Student: The target is a bacterial 4-carboxymuconolactone decarboxylase.

Target sequence: MSNDKSDNVFFDLGLQVRKEVLGAAYVDNTLNQSSDFDREFQRWITSTAWGAIWGRTELSLRDRSLITITQLASLGNLEELALHLRATKNTGLSKSDVKEALMQVGVYSGVPAANAAFRIAKKVFEEMED

Starting nanobody, numbered sequentially along the chain: EVQLVESGGGVVQPGGSLRLSCAASGFNIDDYYMSWVRQAPGKGPEWVSSILGGRSIILYADSVKGRFTISRDNSKNTLYLQMNSLRPEDTALYYCARDKQLGNIENAEYSSQGTLVTVSS

A model of the two together, with the target as the first chain:
Amino acid sequence: MSNDKSDNVFFDLGLQVRKEVLGAAYVDNTLNQSSDFDREFQRWITSTAWGAIWGRTELSLRDRSLITITQLASLGNLEELALHLRATKNTGLSKSDVKEALMQVGVYSGVPAANAAFRIAKKVFEEMED
Amino acid sequence: EVQLVESGGGVVQPGGSLRLSCAASGFNIDDYYMSWVRQAPGKGPEWVSSILGGRSIILYADSVKGRFTISRDNSKNTLYLQMNSLRPEDTALYYCARDKQLGNIENAEYSSQGTLVTVSS
Repeated sequence: MSNDKSDNVFFDLGLQVRKEVLGAAYVDNTLNQSSDFDREFQRWITSTAWGAIWGRTELSLRDRSLITITQLASLGNLEELALHLRATKNTGLSKSDVKEALMQVGVYSGVPAANAAFRIAKKVFEEMED
Repeated sequence: EVQLVESGGGVVQPGGSLRLSCAASGFNIDDYYMSWVRQAPGKGPEWVSSILGGRSIILYADSVKGRFTISRDNSKNTLYLQMNSLRPEDTALYYCARDKQLGNIENAEYSSQGTLVTVSS
């Protein structure tokens, strides 16, 4: 029996979870714009990050979103941070929750990282008010 | 106490239909991956389908896509598997399982005892 079918289930799960968190329109566009260069990578992160980790129910989507935002802010991955800040409408993380998380980043990862993250969060939240 | 009690197995001709039920008690089925697993005589367990109802996630093995439908009824805390267009190779002991992750079918947190489905002409 082919192991290909087992790997497909984590991709199928990951695709549903990715759409749940980031939004179906965003995910469909990202996958439709992939080419031979990055298609395998996009399928791999869908199966691994979204299927194998985000698909676990040991933590809520809210808690995973909170962890992810703090990690991205601390590491300075600002484009991915903006994406996950937009995802908060789907994961149940409030603006107040994000504020507290970025305050924590300031203490443990430094004021410059927290400053950059606050600027991105302000911009993203203003764009979402529409 | 966590309990899973399945029913609905039986003998059916190829092309026929059956609906399996799995009544759950001691927990809310929407909070977990609820799965159907089957085991044909002399073979290892084979994952069939899973649902995580609280997040609207539904998954099928390729071998059953388009023929089987997993669902649940939260008011009855019951998991279902509608099996259509049954084939002789669908003959197996079918049981339901609960897990916190899309899991290793051999290590599910809880599983039922199973109901036999026989598809023969």

Tutor: All structures and binding effects discussed here come from prediction rather than measurement.

Student: What happens with tyrosine in place of the binder's Arg55?

Tutor: Predicted affinity falls sharply. The arginine forms a salt bridge with target Glu20 and rests against target Leu61. Tyrosine has no positive charge to offer the glutamate, which may contribute, but the mutant cannot be placed reliably on the target, so its contacts are unknown. The starting design remains the current lead.

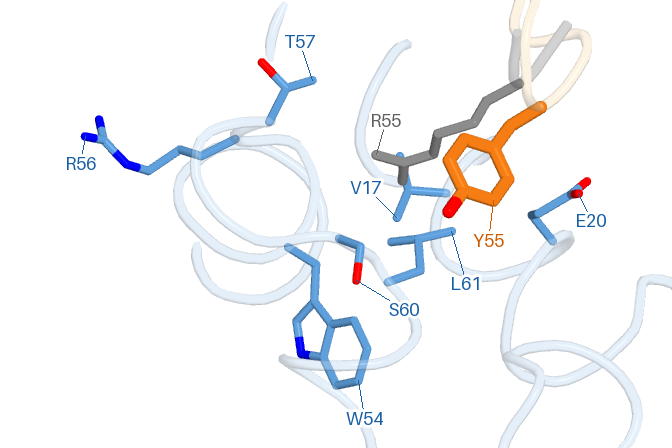
Tyrosine (orange) in place of binder Arg55 (gray), with target residues in blue, including Glu20 and Leu61. Each close-up shows one of several predicted models, with close polar atoms joined by dashes; some don't hold up in repeat predictions, and the text doesn't count them.

Student: What about arginine in place of binder Lys100, together with valine in place of Leu102?

Tutor: That mutant is superior by the score and becomes the current lead. Arginine keeps lysine's backbone hydrogen bonding to target Thr57 and its contact with target Glu58. The smaller valine still meets target Leu13 but gives up target Val9, while binder Gln101, between them, gains a hydrogen bond to Glu58. That bond may help, but this comparison cannot credit either swap alone.

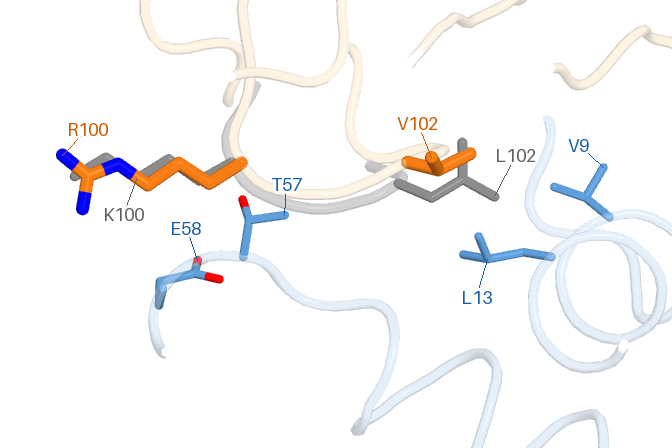
Arginine in place of binder Lys100 and valine in place of Leu102, with target Val9, Leu13, Thr57 and Glu58.

Student: And proline in place of binder Leu59?

Tutor: It is predicted to destabilize the complex greatly. Leucine lies against Asp12 and Leu13 on a target helix, whereas the proline mutant has no dependable bound arrangement. Proline lacks leucine's reach and constrains the backbone, so it may spoil both the packing and the binder's local shape.

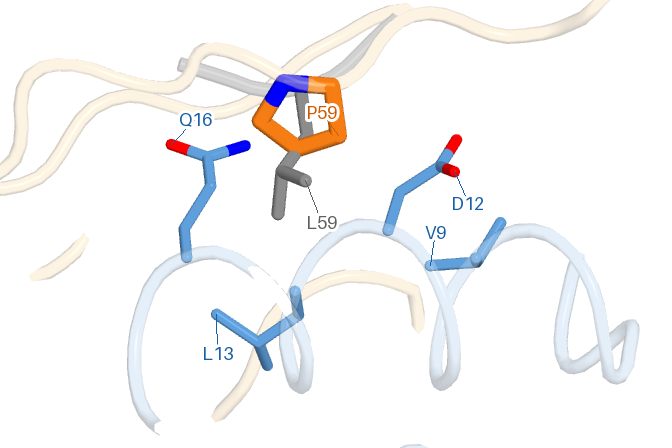
Proline in place of binder Leu59, overlaid on the earlier design's pose, with target Val9, Asp12, Leu13 and Gln16.

Student: How does glycine in place of binder Ser56 fare?

Tutor: Predicted affinity rises, and the swap joins the current lead. Both residues only graze target Gln16, so the contacts do not explain the gain. Glycine can adopt backbone angles that strain other residues, which might let this binder loop sit more comfortably.

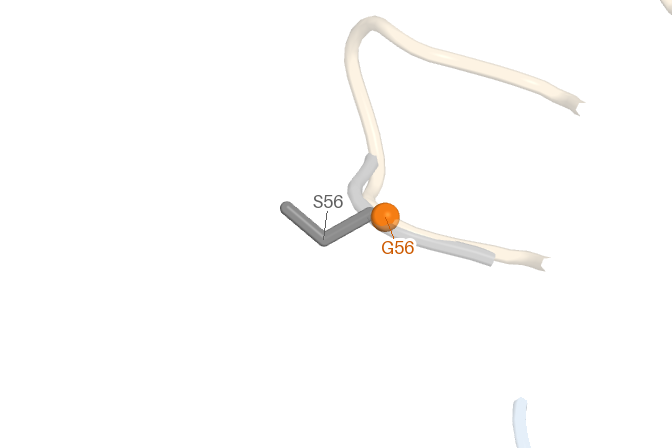
Glycine in place of binder Ser56, with no target residue near enough to be drawn.

Student: What does proline in place of binder Ala108 do?

Tutor: Predicted affinity is essentially unchanged, and alanine stays. Neither residue is in consistent contact with the target, which may be why proline is tolerated here, unlike at binder position 59.

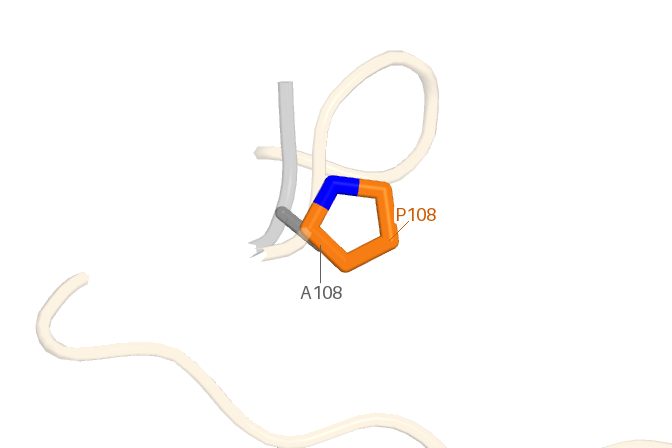
Proline in place of binder Ala108, with no target residue close enough to show.

Student: Suppose the binder has tyrosine in place of Gln101?

Tutor: The swap is computed to be unfavorable. Glutamine hydrogen bonds to Arg56 and Glu58 in a target loop. Tyrosine still leans on Arg56 and reaches target Phe10 and Ala52, but makes neither bond. The added packing apparently does not repay the loss of an amide that can both donate and accept hydrogen bonds.

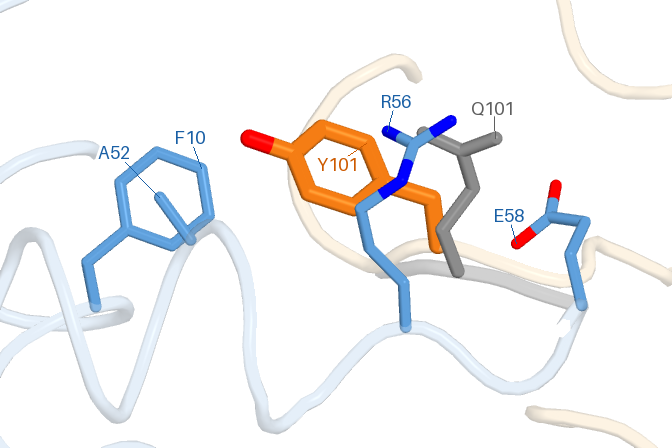
Tyrosine in place of binder Gln101, with target Phe10, Ala52, Arg56 and Glu58.

Student: And tyrosine in place of binder Arg100?

Tutor: This mutant is inferior by the score. It keeps the backbone-to-backbone hydrogen bond with target Thr57 and the contact with target Glu58, but loses a further bond from its backbone to Thr57. Binder Leu52 gains contact with Thr57, while binder Gln101 stops resting against target Arg56. The ring may shift how the two loops meet.

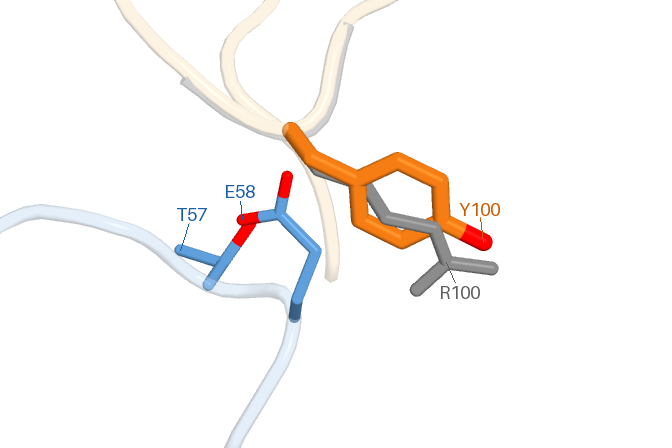
Tyrosine in place of binder Arg100, with target Thr57 and Glu58.

Student: What comes of leucine in place of binder Gly103?

Tutor: It is predicted to stabilize the complex and is carried into the current lead. Glycine makes no lasting contact, whereas leucine reaches Ser6 and Val9 on the target helix. Binder Gln101 also settles against target Glu58, and binder Val102 against target Phe10. The likely benefit is burial of nonpolar surface, along with a snugger fit for the neighboring residues.

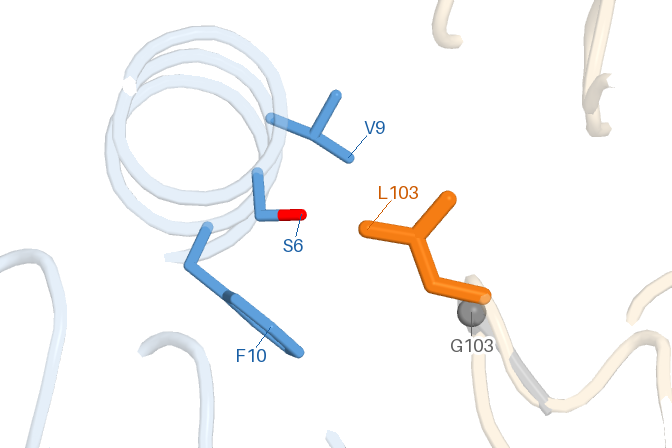
Leucine in place of binder Gly103, with target Ser6, Val9 and Phe10.

Student: How about threonine in place of binder Ile58, with leucine in place of Val102?

Tutor: Predicted affinity decreases, so neither is kept. The backbone of Ile58 hydrogen bonds to target Gln16, which threonine merely brushes. Leucine keeps valine's contacts with target Phe10 and Leu13 and adds Val9, and binder Leu52 gains contact with target Thr57. The lost bond may outweigh the added packing, but the swaps' effects cannot be separated here.

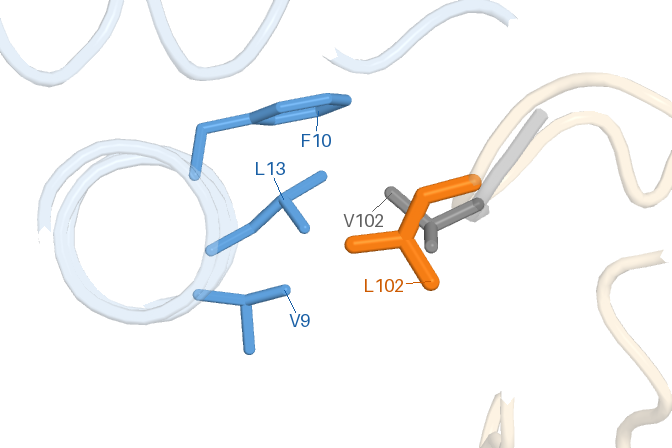
Leucine in place of binder Val102, with target Val9, Phe10 and Leu13.

Student: What is the effect of valine in place of binder Leu103?

Tutor: Predicted affinity falls. Valine retains target Val9 but loses target Ser6, although binder Val102 now also touches Val9. Since glycine and valine both trail leucine, this position seems to reward a nonpolar side chain long enough to span that stretch of helix.

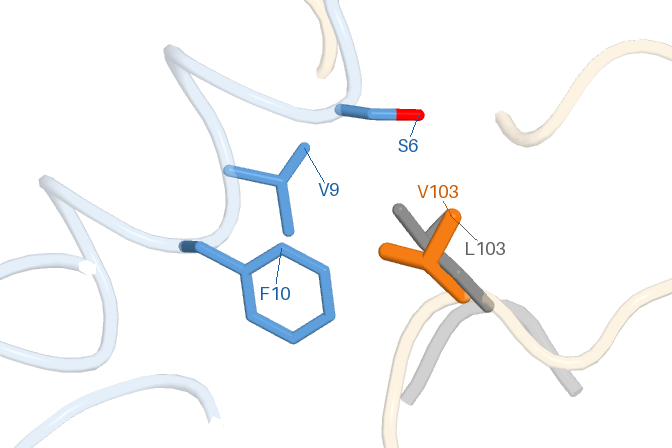
Valine in place of binder Leu103, with target Ser6, Val9 and Phe10.

Student: And aspartate in place of binder Gln101?

Tutor: That is computed to be strongly unfavorable. Aspartate forms a salt bridge with target Arg56, but glutamine's hydrogen bonds and its contact with target Glu58 disappear, and binder Val102 loses target Phe10. The negative charge probably sits poorly near Glu58. Together with the tyrosine mutant, this suggests that the position needs to suit both of these oppositely charged target residues.

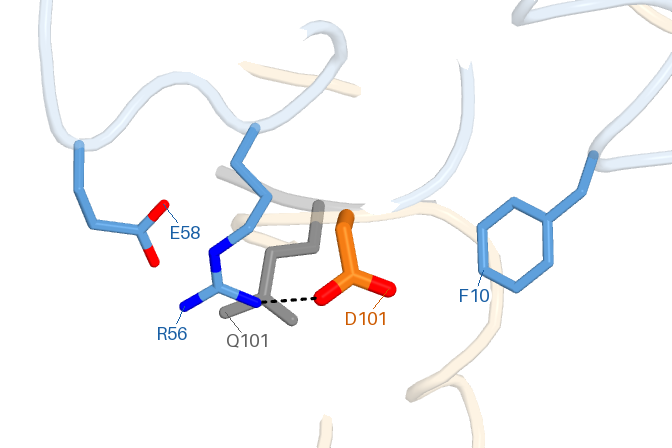
Aspartate in place of binder Gln101, with target Phe10, Arg56 and Glu58.

Student: What happens with isoleucine in place of binder Leu52?

Tutor: By the score, it is inferior to the current lead. Either residue makes only glancing contact with target Thr57, so the contacts offer no explanation. Isoleucine branches closer to the backbone and might fit less well within the binder itself.

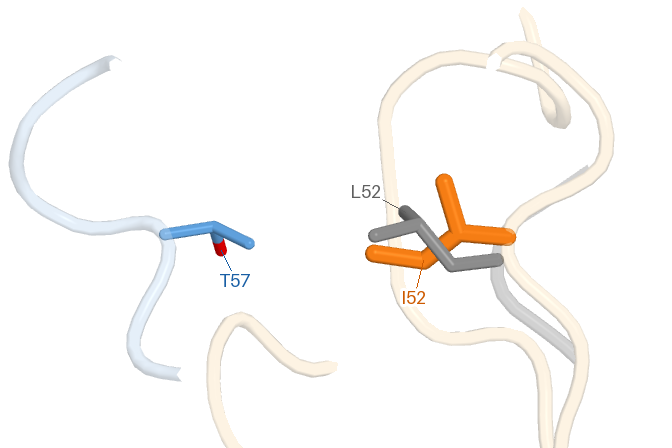
Isoleucine in place of binder Leu52, with target Thr57.

Student: What about lysine in place of binder Arg100?

Tutor: Predicted affinity holds about level, and arginine stays. Both hydrogen bond through the backbone to target Thr57 and lie against Thr57 and Glu58. This hints that the earlier paired gain owes more to valine at binder position 102, although the surrounding sequence now differs.

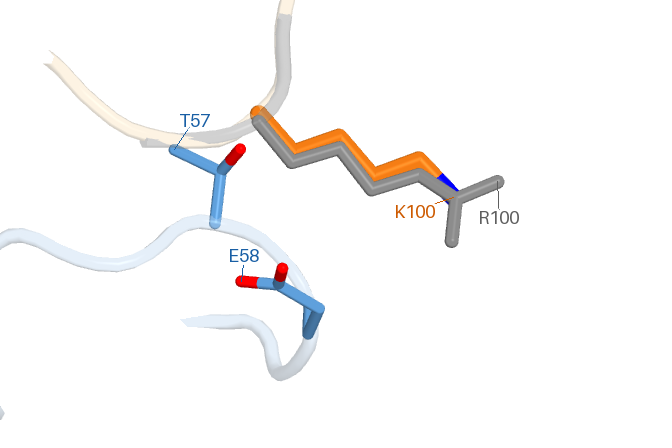
Lysine in place of binder Arg100, with target Thr57 and Glu58.

Student: How does the binder fare with threonine in place of Ile57 and tyrosine in place of Ile58?

Tutor: There is a large decrease in predicted affinity. Ile57 sits against target Leu13, and the Ile58 backbone bonds to target Gln16. In the mutant, threonine only skims those residues and tyrosine scarcely meets Gln16. Both nonpolar packing and a hydrogen bond are lost, so neither swap can take the blame alone.

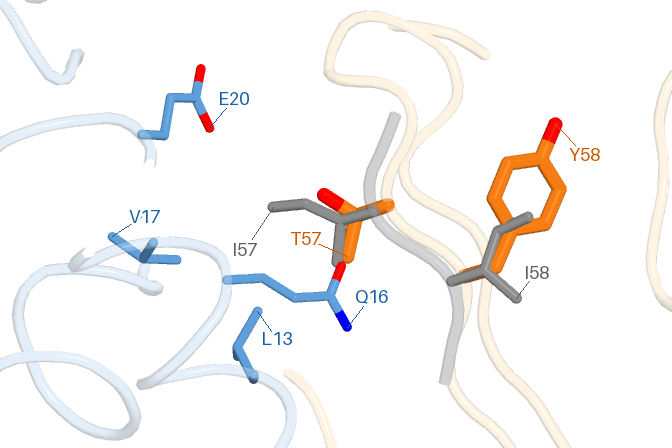
Threonine in place of binder Ile57 and tyrosine in place of Ile58, with target Leu13, Gln16, Val17 and Glu20.

Student: And methionine in place of binder Leu59?

Tutor: The swap is predicted to destabilize the complex. Methionine keeps leucine's contact with target Leu13 but loses target Asp12. As proline also fares poorly, being nonpolar seems insufficient here, and leucine's branched shape may match the helix surface better.

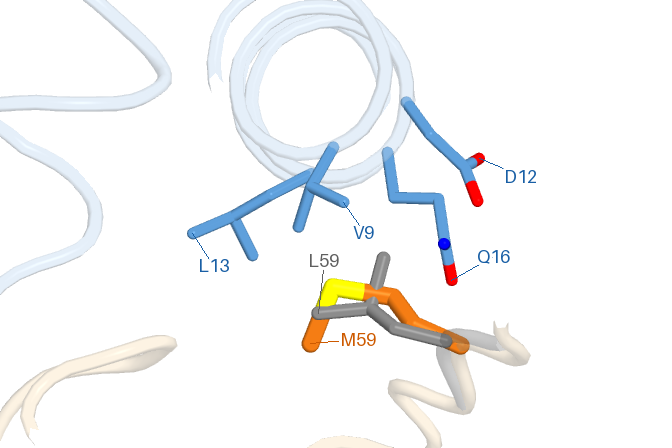
Methionine in place of binder Leu59, with target Val9, Asp12, Leu13 and Gln16.

Student: What does threonine in place of binder Tyr33 do?

Tutor: The mutant is far inferior by the score. Tyrosine touches target Leu13 and Thr57 and hydrogen bonds to the backbone of target Gly55, linking the helix and loop parts of the site. Threonine is presumably too short to do this despite its hydroxyl, though the mutant's placement is too uncertain to assign contacts.

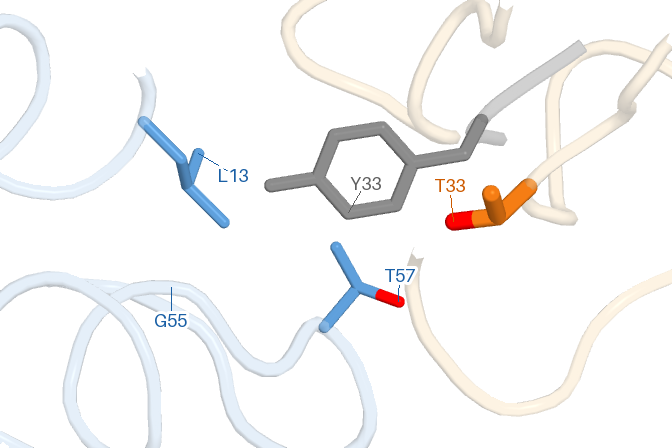
Threonine in place of binder Tyr33, with target Leu13, Gly55 and Thr57.

Student: What about tryptophan in place of binder Arg55?

Tutor: It is computed to be unfavorable. Tryptophan keeps target Leu61 and spreads over target Val17, Gly55 and Thr57, but forfeits the salt bridge to Glu20. Elsewhere, target Thr57 gains contact with binder Leu52 and a hydrogen bond from binder Arg100 to its backbone, while binder Gln101 loses its packing against target Glu58. Both aromatic swaps at this position remove the charge, suggesting that it matters more than extra surface. Why tyrosine costs more is unclear.

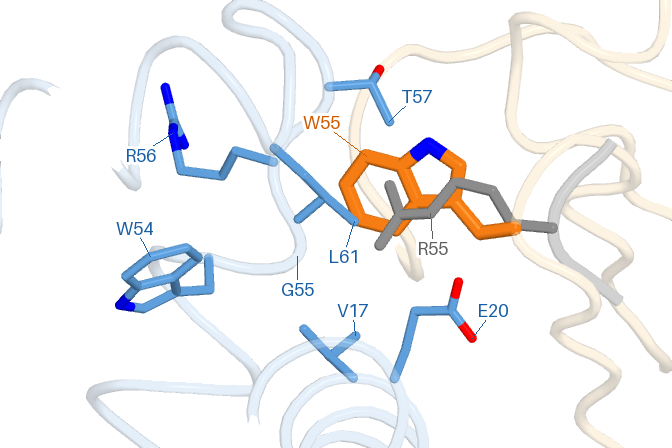
Tryptophan in place of binder Arg55, with target residues including Val17, Glu20, Gly55, Thr57 and Leu61.

Student: Which design comes out best overall?

Tutor: The current lead, which has glycine in place of Ser56, arginine in place of Lys100, valine in place of Leu102 and leucine in place of Gly103. It is far superior to the start by the score, and its interface is predicted with confidence.

Its sequence: EVQLVESGGGVVQPGGSLRLSCAASGFNIDDYYMSWVRQAPGKGPEWVSSILGGRGIILYADSVKGRFTISRDNSKNTLYLQMNSLRPEDTALYYCARDRQVLNIENAEYSSQGTLVTVSS

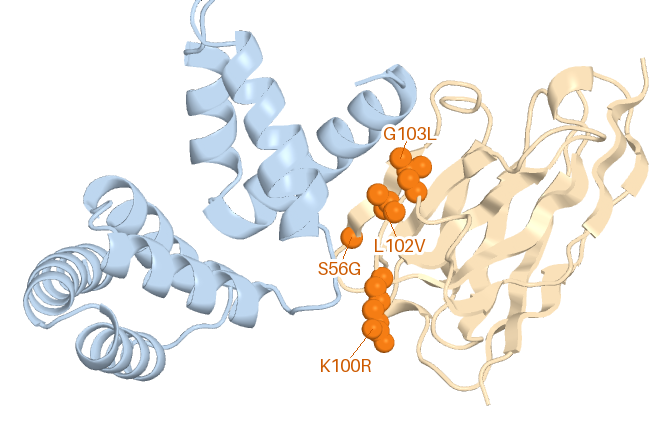
The whole final complex, with the target pale blue, the binder pale orange and the side chains that differ from the start as orange spheres.

Student: So what does this target want from a binder?

Tutor: The predictions favor well-fitted, largely nonpolar side chains along the target helix. Binder Ile57, Leu59 and Val102 gather around target Leu13, with Val102 also meeting target Phe10, while binder Trp47 and Leu103 cover target Val9. Leucine is preferred at both 59 and 103, and binder Tyr33 supplies a ring and hydroxyl that reach from this helix toward the target loop.

At that loop, they favor the neutral amide of binder Gln101 for target Arg56 and Glu58, and either arginine or lysine at binder position 100, whose backbone bonds to target Thr57. Binder Arg55 provides a positive charge for target Glu20, and the backbone of binder Ile58 bonds to target Gln16. Binder Asp62 and Lys65 pair with target Asn8 and Asp12 respectively, although, as with Trp47, no swap tests their importance. At the margins, glycine is favored at binder position 56 and leucine at 52.

On the binder, the predictions argue against aromatics at 55, tyrosine at 100 or 101, a negative charge at 101, proline at 59, and shorter side chains at 33 or 103. In these mutants, extra packing does not make up in predicted affinity for a lost hydrogen bond or salt bridge.